The target is a DNA-binding HxlR family transcriptional regulator from Actinomycetota.

Target sequence: MTHATGPGSYTGYCPQVQFAAELIGRRWTAAIIGVLTDLGHARFKDIRCRVPGLSDRLLADRLEELEGIGVVAQCPDAIGYSITEKGRELGPILCQLAAWSDRWSTELGDRPGRRAS

Starting nanobody, numbered sequentially along its chain: QVQLQESGGGLVQAGGSLRLSCKASGIISKNMAMTWYRQAPGKERELVALITSDGPIYTVDSVKGRFTISRDNVQNTVYLEMNNLKPEDTAVYYCNARFLSQPRSYWGQGTQVTVSS

This is the structural model for those sequences.
Amino acid sequence: MTHATGPGSYTGYCPQVQFAAELIGRRWTAAIIGVLTDLGHARFKDIRCRVPGLSDRLLADRLEELEGIGVVAQCPDAIGYSITEKGRELGPILCQLAAWSDRWSTELGDRPGRRAS
Amino acid sequence: QVQLQESGGGLVQAGGSLRLSCKASGIISKNMAMTWYRQAPGKERELVALITSDGPIYTVDSVKGRFTISRDNVQNTVYLEMNNLKPEDTAVYYCNARFLSQPRSYWGQGTQVTVSS
């Protein structure tokens, strides 16, 4: 269910914020973007090595999704992936999320950390 | 280990200019996101401006048009050019560095900026 009635009806939220939050919040997506932002360019295996717990299948799926929306691109002259200009604009946003999380981490409580599971 | 040293603070009259420097040592700083924070007396530390490893920047609205962040990867230095300074810019300014793909960040010891009316 997406709307009420009337010519200027509101959804009660900002769709642009919701889309961006769901994109960045998908498992491992922020980590993959972080790796590519730090390195500029990386091969598939280099990304995998930097994100413990990320499987090849999931990495491939995430890269396909990110390529599909233009956040990453396969390099025309080299094997691997690069962050695009669109994707680079997410870097400062991720930095601000990290800063916010660092500032409030005690009040937010420790998230369930990685456990031997 | 990353070590950060701020410099360039001081006393300046309102309307004046200062250039802060943050020199990084010990590792490859060109791959790090660099952020300037400030903390005024009696206030919480706040983000002022940041620059990611590949160049994108963000500057908070309160200093937009007056402060400019830049980096020199040969000198391993990040700058904050501060123009048209106001008394409310008075604070200790801190440099922070991080990789987006790693949890740890590094802090400098801070440099005092005092703007007299």

No affinity measurements lie behind what follows, and every structure and outcome is a computed prediction.

## Arg98Leu

What happens if the binder's CDR3 takes the mutation Arg98Leu? This candidate is expected to be a much weaker binder than the starting design, which remains the reference. Arg98 forms a salt bridge with the target's Asp102. Leucine has no charge to offer that carboxylate, a likely reason for the loss, although the new complex is too uncertain to inspect.

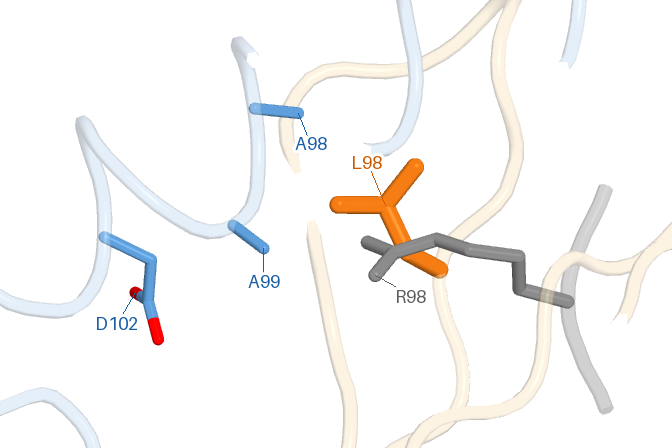
Arg98Leu is shown near target Ala98, Ala99 and Asp102, with the old side chain gray, the new one orange and target residues blue. These views use one predicted model apiece and draw its polar contacts as dashes; the description keeps to bonds found in a majority of the models.

## Ala33Ser and Pro56Asp

How does the binder fare with Ala33Ser in CDR1 and Pro56Asp in CDR2? Much weaker binding is predicted, and neither mutation is kept. In the reference, Ala33 grazes target Cys95, while Pro56 rests against target Arg88 and Pro92. Both replacements are more polar, and losing proline also frees the backbone, but without a reliable pose their effects on the contacts are unknown.

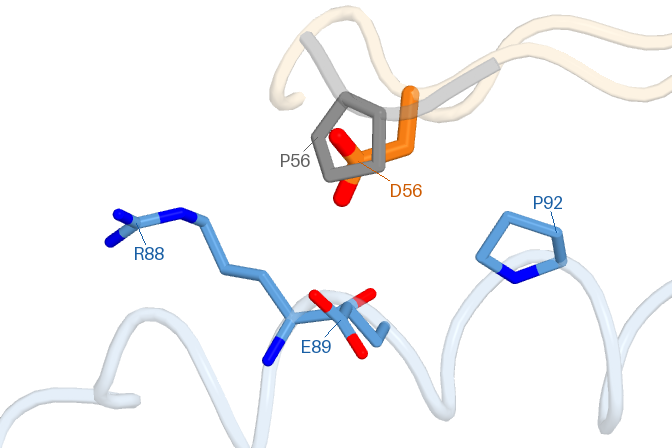
Pro56Asp is shown with target Arg88, Glu89 and Pro92.

## Arg104Glu

Does reversing a CDR3 charge with Arg104Glu make a difference? The candidate is expected to bind about as well as the reference, which stays in place. Neither arginine nor glutamate makes lasting contact with the target from here, which probably explains why such a drastic chemical change passes unnoticed.

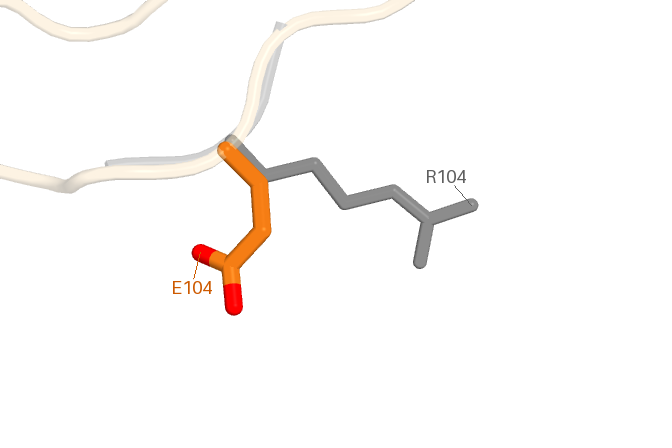
Arg104Glu is shown with no target residue close enough to draw.

## Pro56Asp

What does Pro56Asp do to CDR2 on its own? It is expected to make a weaker binder and is set aside. The proline ring that lies against target Arg88 and Pro92 is gone, and no dependable pose shows what aspartate does instead. In this version of the loop, the ring's shape or stiffness may be useful. The loss is smaller than when Ala33Ser comes along, suggesting that the serine adds a cost in that pairing.

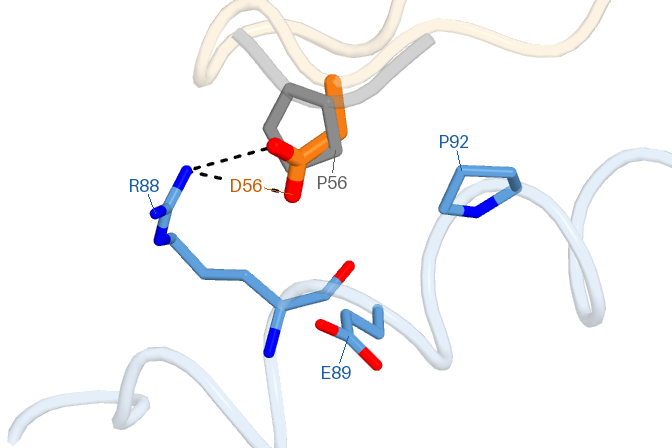
Pro56Asp appears beside target Arg88, Glu89 and Pro92.

## Phe99Ser

What comes of trading a CDR3 ring for a hydroxyl with Phe99Ser? Predicted binding is essentially unchanged, and the reference keeps Phe99. The phenylalanine leans on target Asp38, whereas serine hydrogen-bonds to it, and the binder's Ser101 gains close contact with the same aspartate. These new interactions seem to make up for the missing ring.

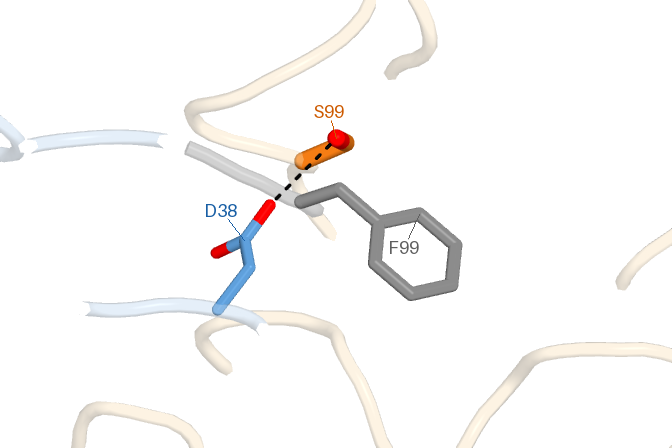
Phe99Ser is shown next to target Asp38.

## Thr52Tyr and Ile57Met

How does CDR2 respond to Thr52Tyr together with Ile57Met? A weaker binder is expected, so the reference stands. Thr52 fits against target Gly91 and Pro92, and Ile57 only brushes that proline. A glycine lets a partner come close to a helix, and tyrosine may be too bulky for so near an approach. The candidate cannot be placed with confidence, however, and the methionine could also contribute.

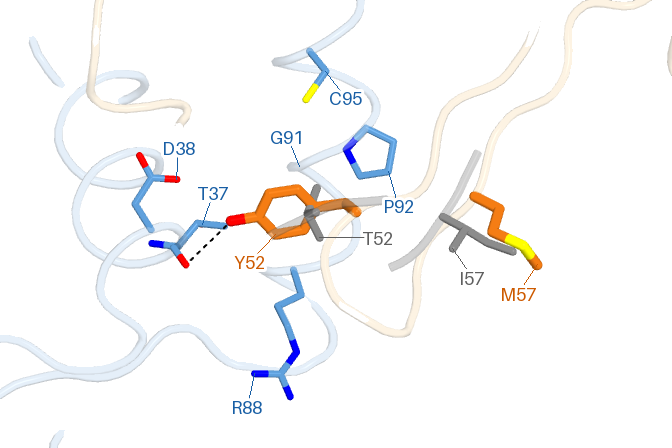
Thr52Tyr and Ile57Met are shown with target residues including Gly91, Pro92 and Cys95.

## Arg98Trp

What if Arg98Trp puts a large aromatic side chain in CDR3? The result is expected to be a far weaker binder and is dropped. Tryptophan offers plenty of surface but cannot reproduce arginine's salt bridge to target Asp102. No trustworthy pose emerges, yet the losses with both leucine and tryptophan suggest that the position needs charge more than bulk.

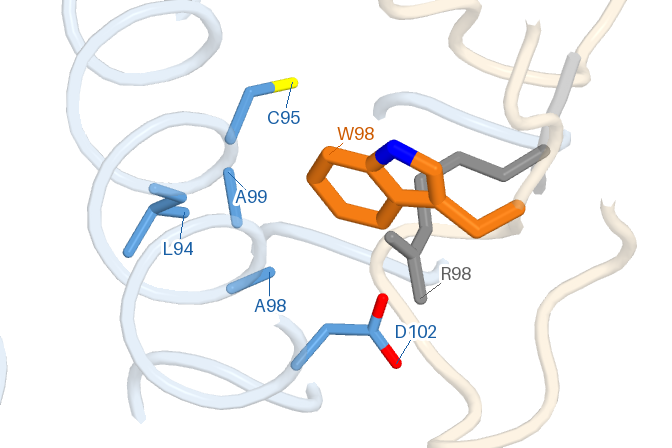
Arg98Trp is shown with target Leu94, Cys95, Ala98, Ala99 and Asp102.

## Leu50Thr and Arg98Asp

Where do Leu50Thr in CDR2 and Arg98Asp in CDR3 lead? Binding is predicted to be much weaker, and both are discarded. Leu50 covers target Pro92 and Cys95, a nonpolar patch that the smaller, more polar threonine may suit poorly. Asp98 would set a negative charge near target Asp102, where arginine supplies a positive one. Either could hurt, and the uncertain structure does not separate them.

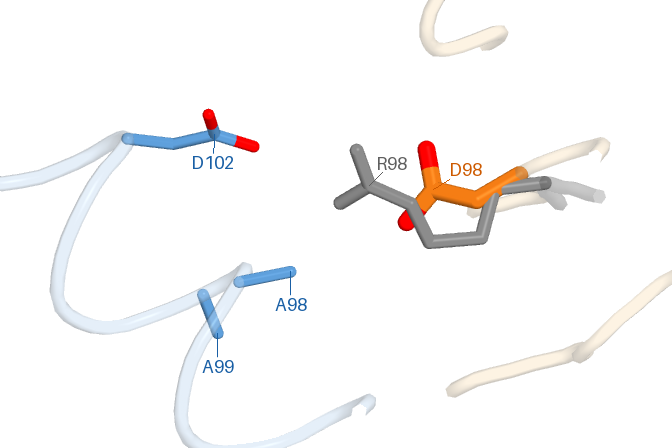
Arg98Asp, laid onto the earlier design's pose, is shown with target Ala98, Ala99 and Asp102.

## Thr52Leu

Is a more hydrophobic CDR2, through Thr52Leu, a help or a hindrance? This candidate is expected to be a weaker binder, so Thr52 stays. Leucine still meets target Gly91 and Pro92, and the binder's Tyr37 now reaches target Ala99. But framework Glu44 loses its salt bridge to target Arg103, Ser53 its hydrogen bond to the backbone of target Thr37, and Leu100 its contact with target Leu94. The larger side chain appears to keep its own partners while shifting the rest of the interface.

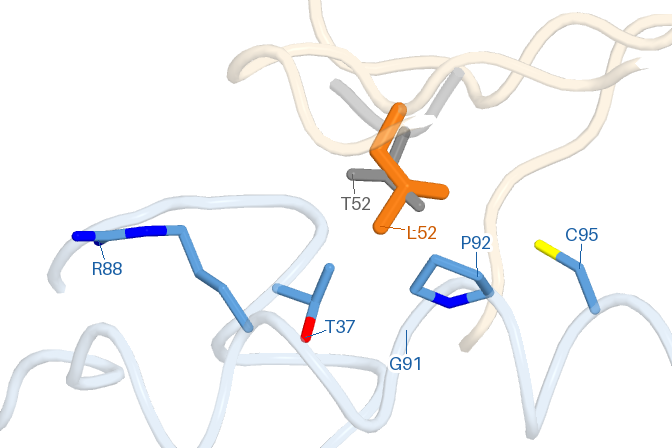
Thr52Leu is shown among target Thr37, Arg88, Gly91, Pro92 and Cys95.

## Thr52Ser and Asp54Tyr

What is the effect of pairing Thr52Ser with Asp54Tyr in CDR2? The prediction is for weaker binding, leaving the reference unchanged. Serine lacks a methyl group that threonine can present to target Gly91 and Pro92. Tyrosine gives up the charge with which Asp54, lying against target Arg88, forms a salt bridge. Both are plausible costs, but the modelled arrangement is too doubtful to choose between them.

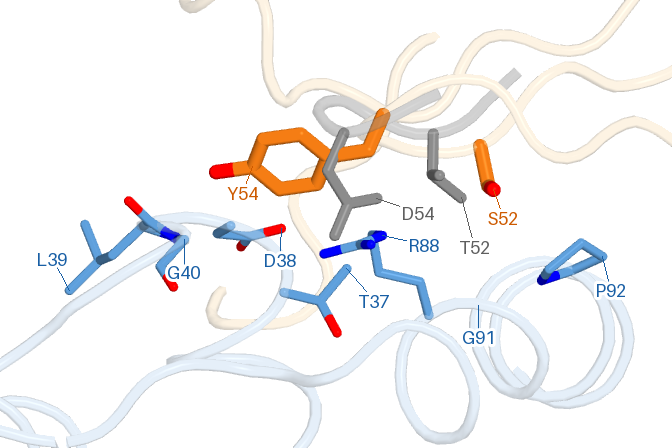
Asp54Tyr and Thr52Ser are shown with target residues including Thr37, Gly40, Arg88, Gly91 and Pro92.

## Leu50Met and Ser101Gln

How do two longer side chains, from Leu50Met in CDR2 and Ser101Gln in CDR3, affect the design? Together they are expected to give a much weaker binder, and neither goes forward. Leu50 sits on target Pro92 and Cys95. Ser101 nestles against target Val35 and hydrogen-bonds to target Asp38 through both backbone and side chain. Glutamine may overfill that spot, though with no credible pose the flexible methionine cannot be cleared of blame.

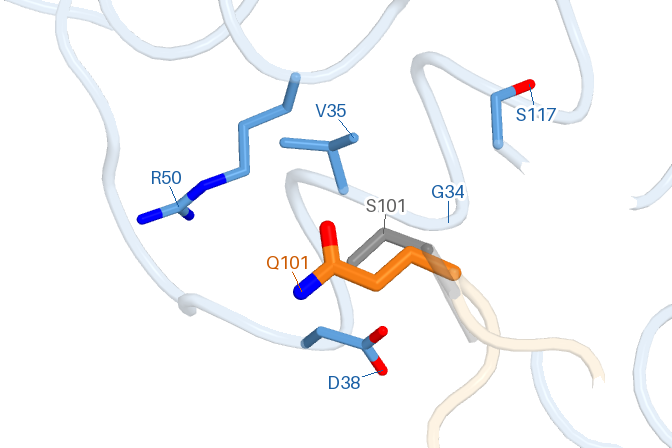
Ser101Gln is shown with target residues including Gly34, Val35, Asp38 and Arg50.

## Leu50Ile

Does it matter where a CDR2 side chain branches, as in Leu50Ile? The candidate is expected to be a stronger binder and becomes the reference. Leucine touches target Pro92 and Cys95, while isoleucine touches Cys95 and Gln96, a little further along the same helix. Size and nonpolar character are preserved, so the gain probably comes from a better match of shape.

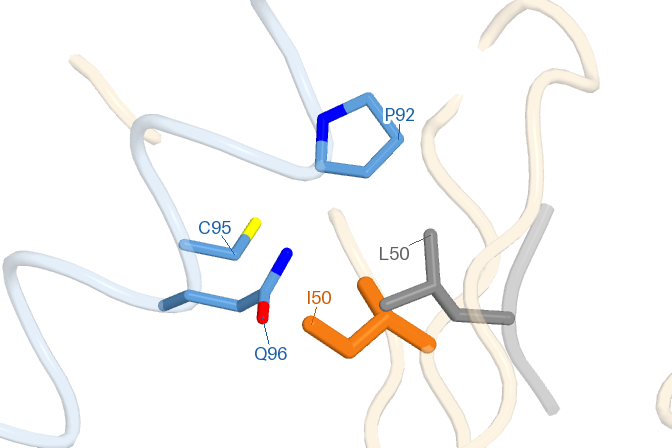
Leu50Ile is shown beside target Pro92, Cys95 and Gln96.

## Asp54Leu

With Ile50 in place, what follows from removing a CDR2 charge by Asp54Leu? Stronger binding is predicted, and this candidate takes over as the reference. In the Ile50 design, Asp54 lies against target Arg88 but no longer forms a salt bridge. Leucine keeps that contact and extends to target Thr37 and Gly40, while the binder's Ser53 gains a hydrogen bond to the backbone of target Asp38. Reaching across to this stretch of the target seems to be worth more than a charge here.

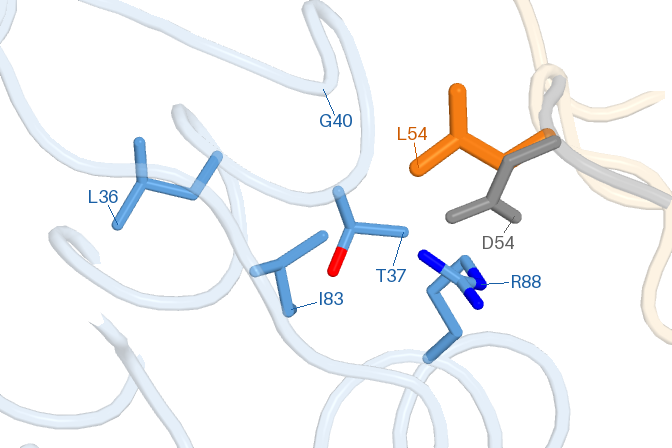
Asp54Leu is shown with target Leu36, Thr37, Gly40, Ile83 and Arg88.

## Tyr58His and Arg98Leu

What do Tyr58His in CDR2 and Arg98Leu in CDR3 do to this reference? They are expected to yield a weaker binder and are not adopted. Histidine retains tyrosine's contact with target Gln96 and adds a hydrogen bond to it. Leu98 settles on target Cys95, giving up arginine's contact with target Ala98 and its salt bridge to Asp102. The binder's Phe99 and Leu100 also lose touch with target Asp38 and Gly91, respectively. Given its earlier result alone, Arg98Leu is the likelier cause.

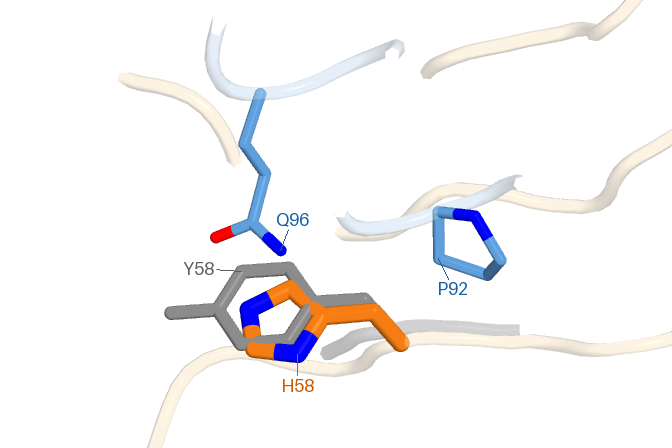
Tyr58His is shown near target Pro92 and Gln96.

## Leu54Gln and Pro56Asp

What happens when Leu54Gln and Pro56Asp make CDR2 more polar? This pair is expected to make a stronger binder, and both mutations join Ile50 in the new reference. Gln54 loses leucine's contact with target Gly40 but stays against Thr37 and Arg88. It also hydrogen-bonds to the backbone of target Thr37 and, through its own backbone, to Arg88. Asp56 preserves proline's contacts with target Arg88 and Pro92 and adds a salt bridge to the arginine.

Pro56Asp lowers predicted binding in the starting design, so its value seems to depend on its neighbours. There, Asp54 may repel a second carboxylate or compete with it for target Arg88. The present gain belongs to the pair, since neither mutation is tried alone in this background.

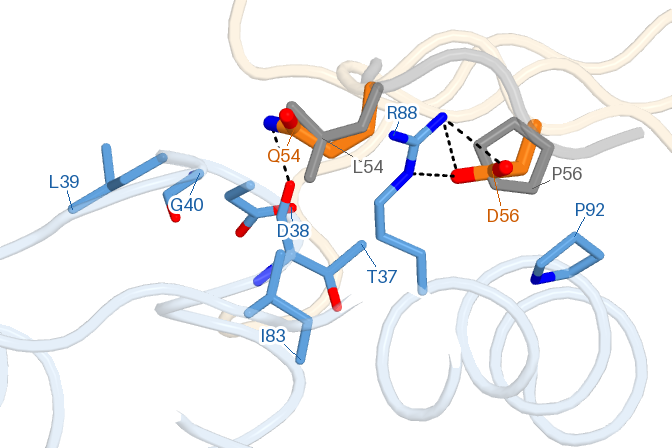
Leu54Gln and Pro56Asp are shown with target residues including Thr37, Gly40, Arg88 and Pro92.

## Gln54Asp and Phe99Tyr

How does Gln54Asp in CDR2 combine with Phe99Tyr in CDR3? A much weaker binder is expected, and the reference holds. Asp54 forms a salt bridge with target Arg88 but loses glutamine's hydrogen bonds and its contact with target Thr37. The binder's Ser53 also lets go of target Asp38, while Tyr99 rests on that residue just as phenylalanine does. This fits the idea that acids at both 54 and 56 unsettle the loop, although a cost from the tyrosine cannot be excluded.

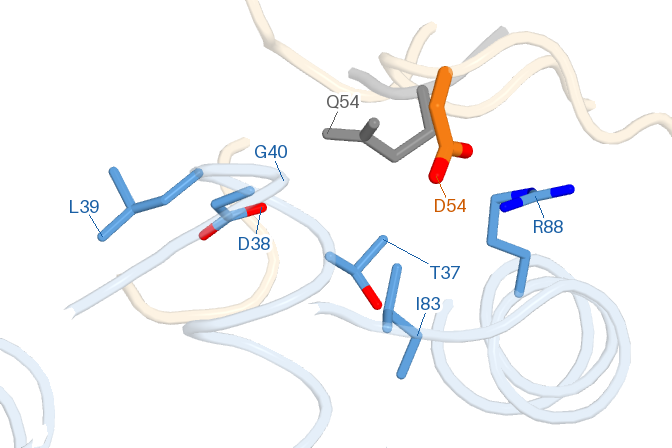
Gln54Asp is shown with target residues including Thr37, Asp38, Gly40 and Arg88.

## Ser53Asn

What does exchanging a CDR2 hydroxyl for an amide with Ser53Asn bring? Binding is predicted to weaken, so Ser53 is retained. Asparagine still hydrogen-bonds to the backbone of target Thr37 and Asp38 but no longer fits snugly against Asp38. Next door, Gln54 loses its close fit with target Thr37 and its backbone hydrogen bond to target Arg88. The extra bulk may nudge the loop away from the surface.

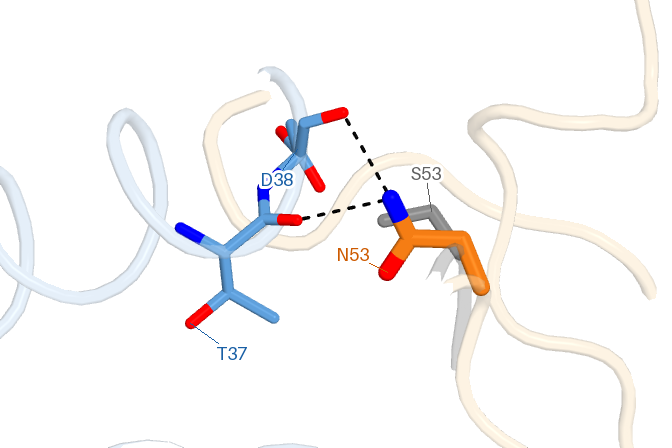
Ser53Asn is shown beside target Thr37 and Asp38.

## The resulting design

The best design carries Leu50Ile, Asp54Gln and Pro56Asp, all in CDR2. It is expected to be a much stronger binder than the starting nanobody, and its interface is predicted with moderate confidence.

Final sequence: QVQLQESGGGLVQAGGSLRLSCKASGIISKNMAMTWYRQAPGKERELVAIITSQGDIYTVDSVKGRFTISRDNVQNTVYLEMNNLKPEDTAVYYCNARFLSQPRSYWGQGTQVTVSS

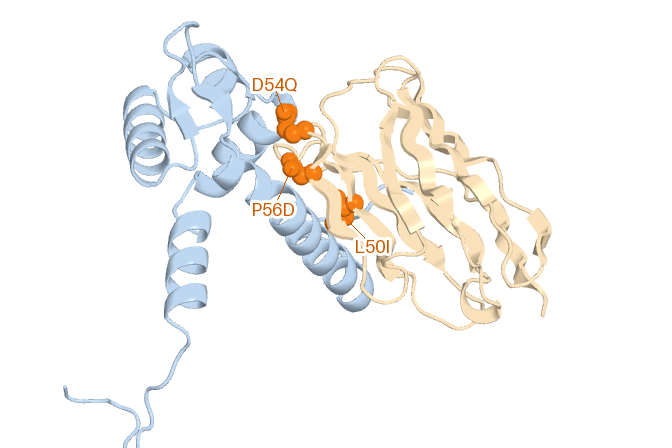
The whole final complex is shown with the target pale blue, the binder pale orange and the side chains that differ from the start as orange spheres.

Against this target, the predictions favor a CDR2 with branched, nonpolar Ile50 on target Cys95, compact Thr52 against target Gly91 and Pro92, and small Ser53 bonding to the backbone of target Thr37 and Asp38. Around target Arg88, they favor neutral, hydrogen-bonding Gln54 paired with acidic Asp56. In CDR3, they call for positively charged Arg98 opposite target Asp102.

The modelled interface also rests on hydrophobic Leu100 between the target's helices, Ser101 at target Asp38, Tyr58 on target Gln96 and Glu44 facing target Arg103, though none of these is mutated alone. Binder positions 99 and 104 look more forgiving, accepting serine and glutamate, respectively. The predictions argue against removing the positive charge at 98, enlarging 52 or 53, and placing acids at both 54 and 56.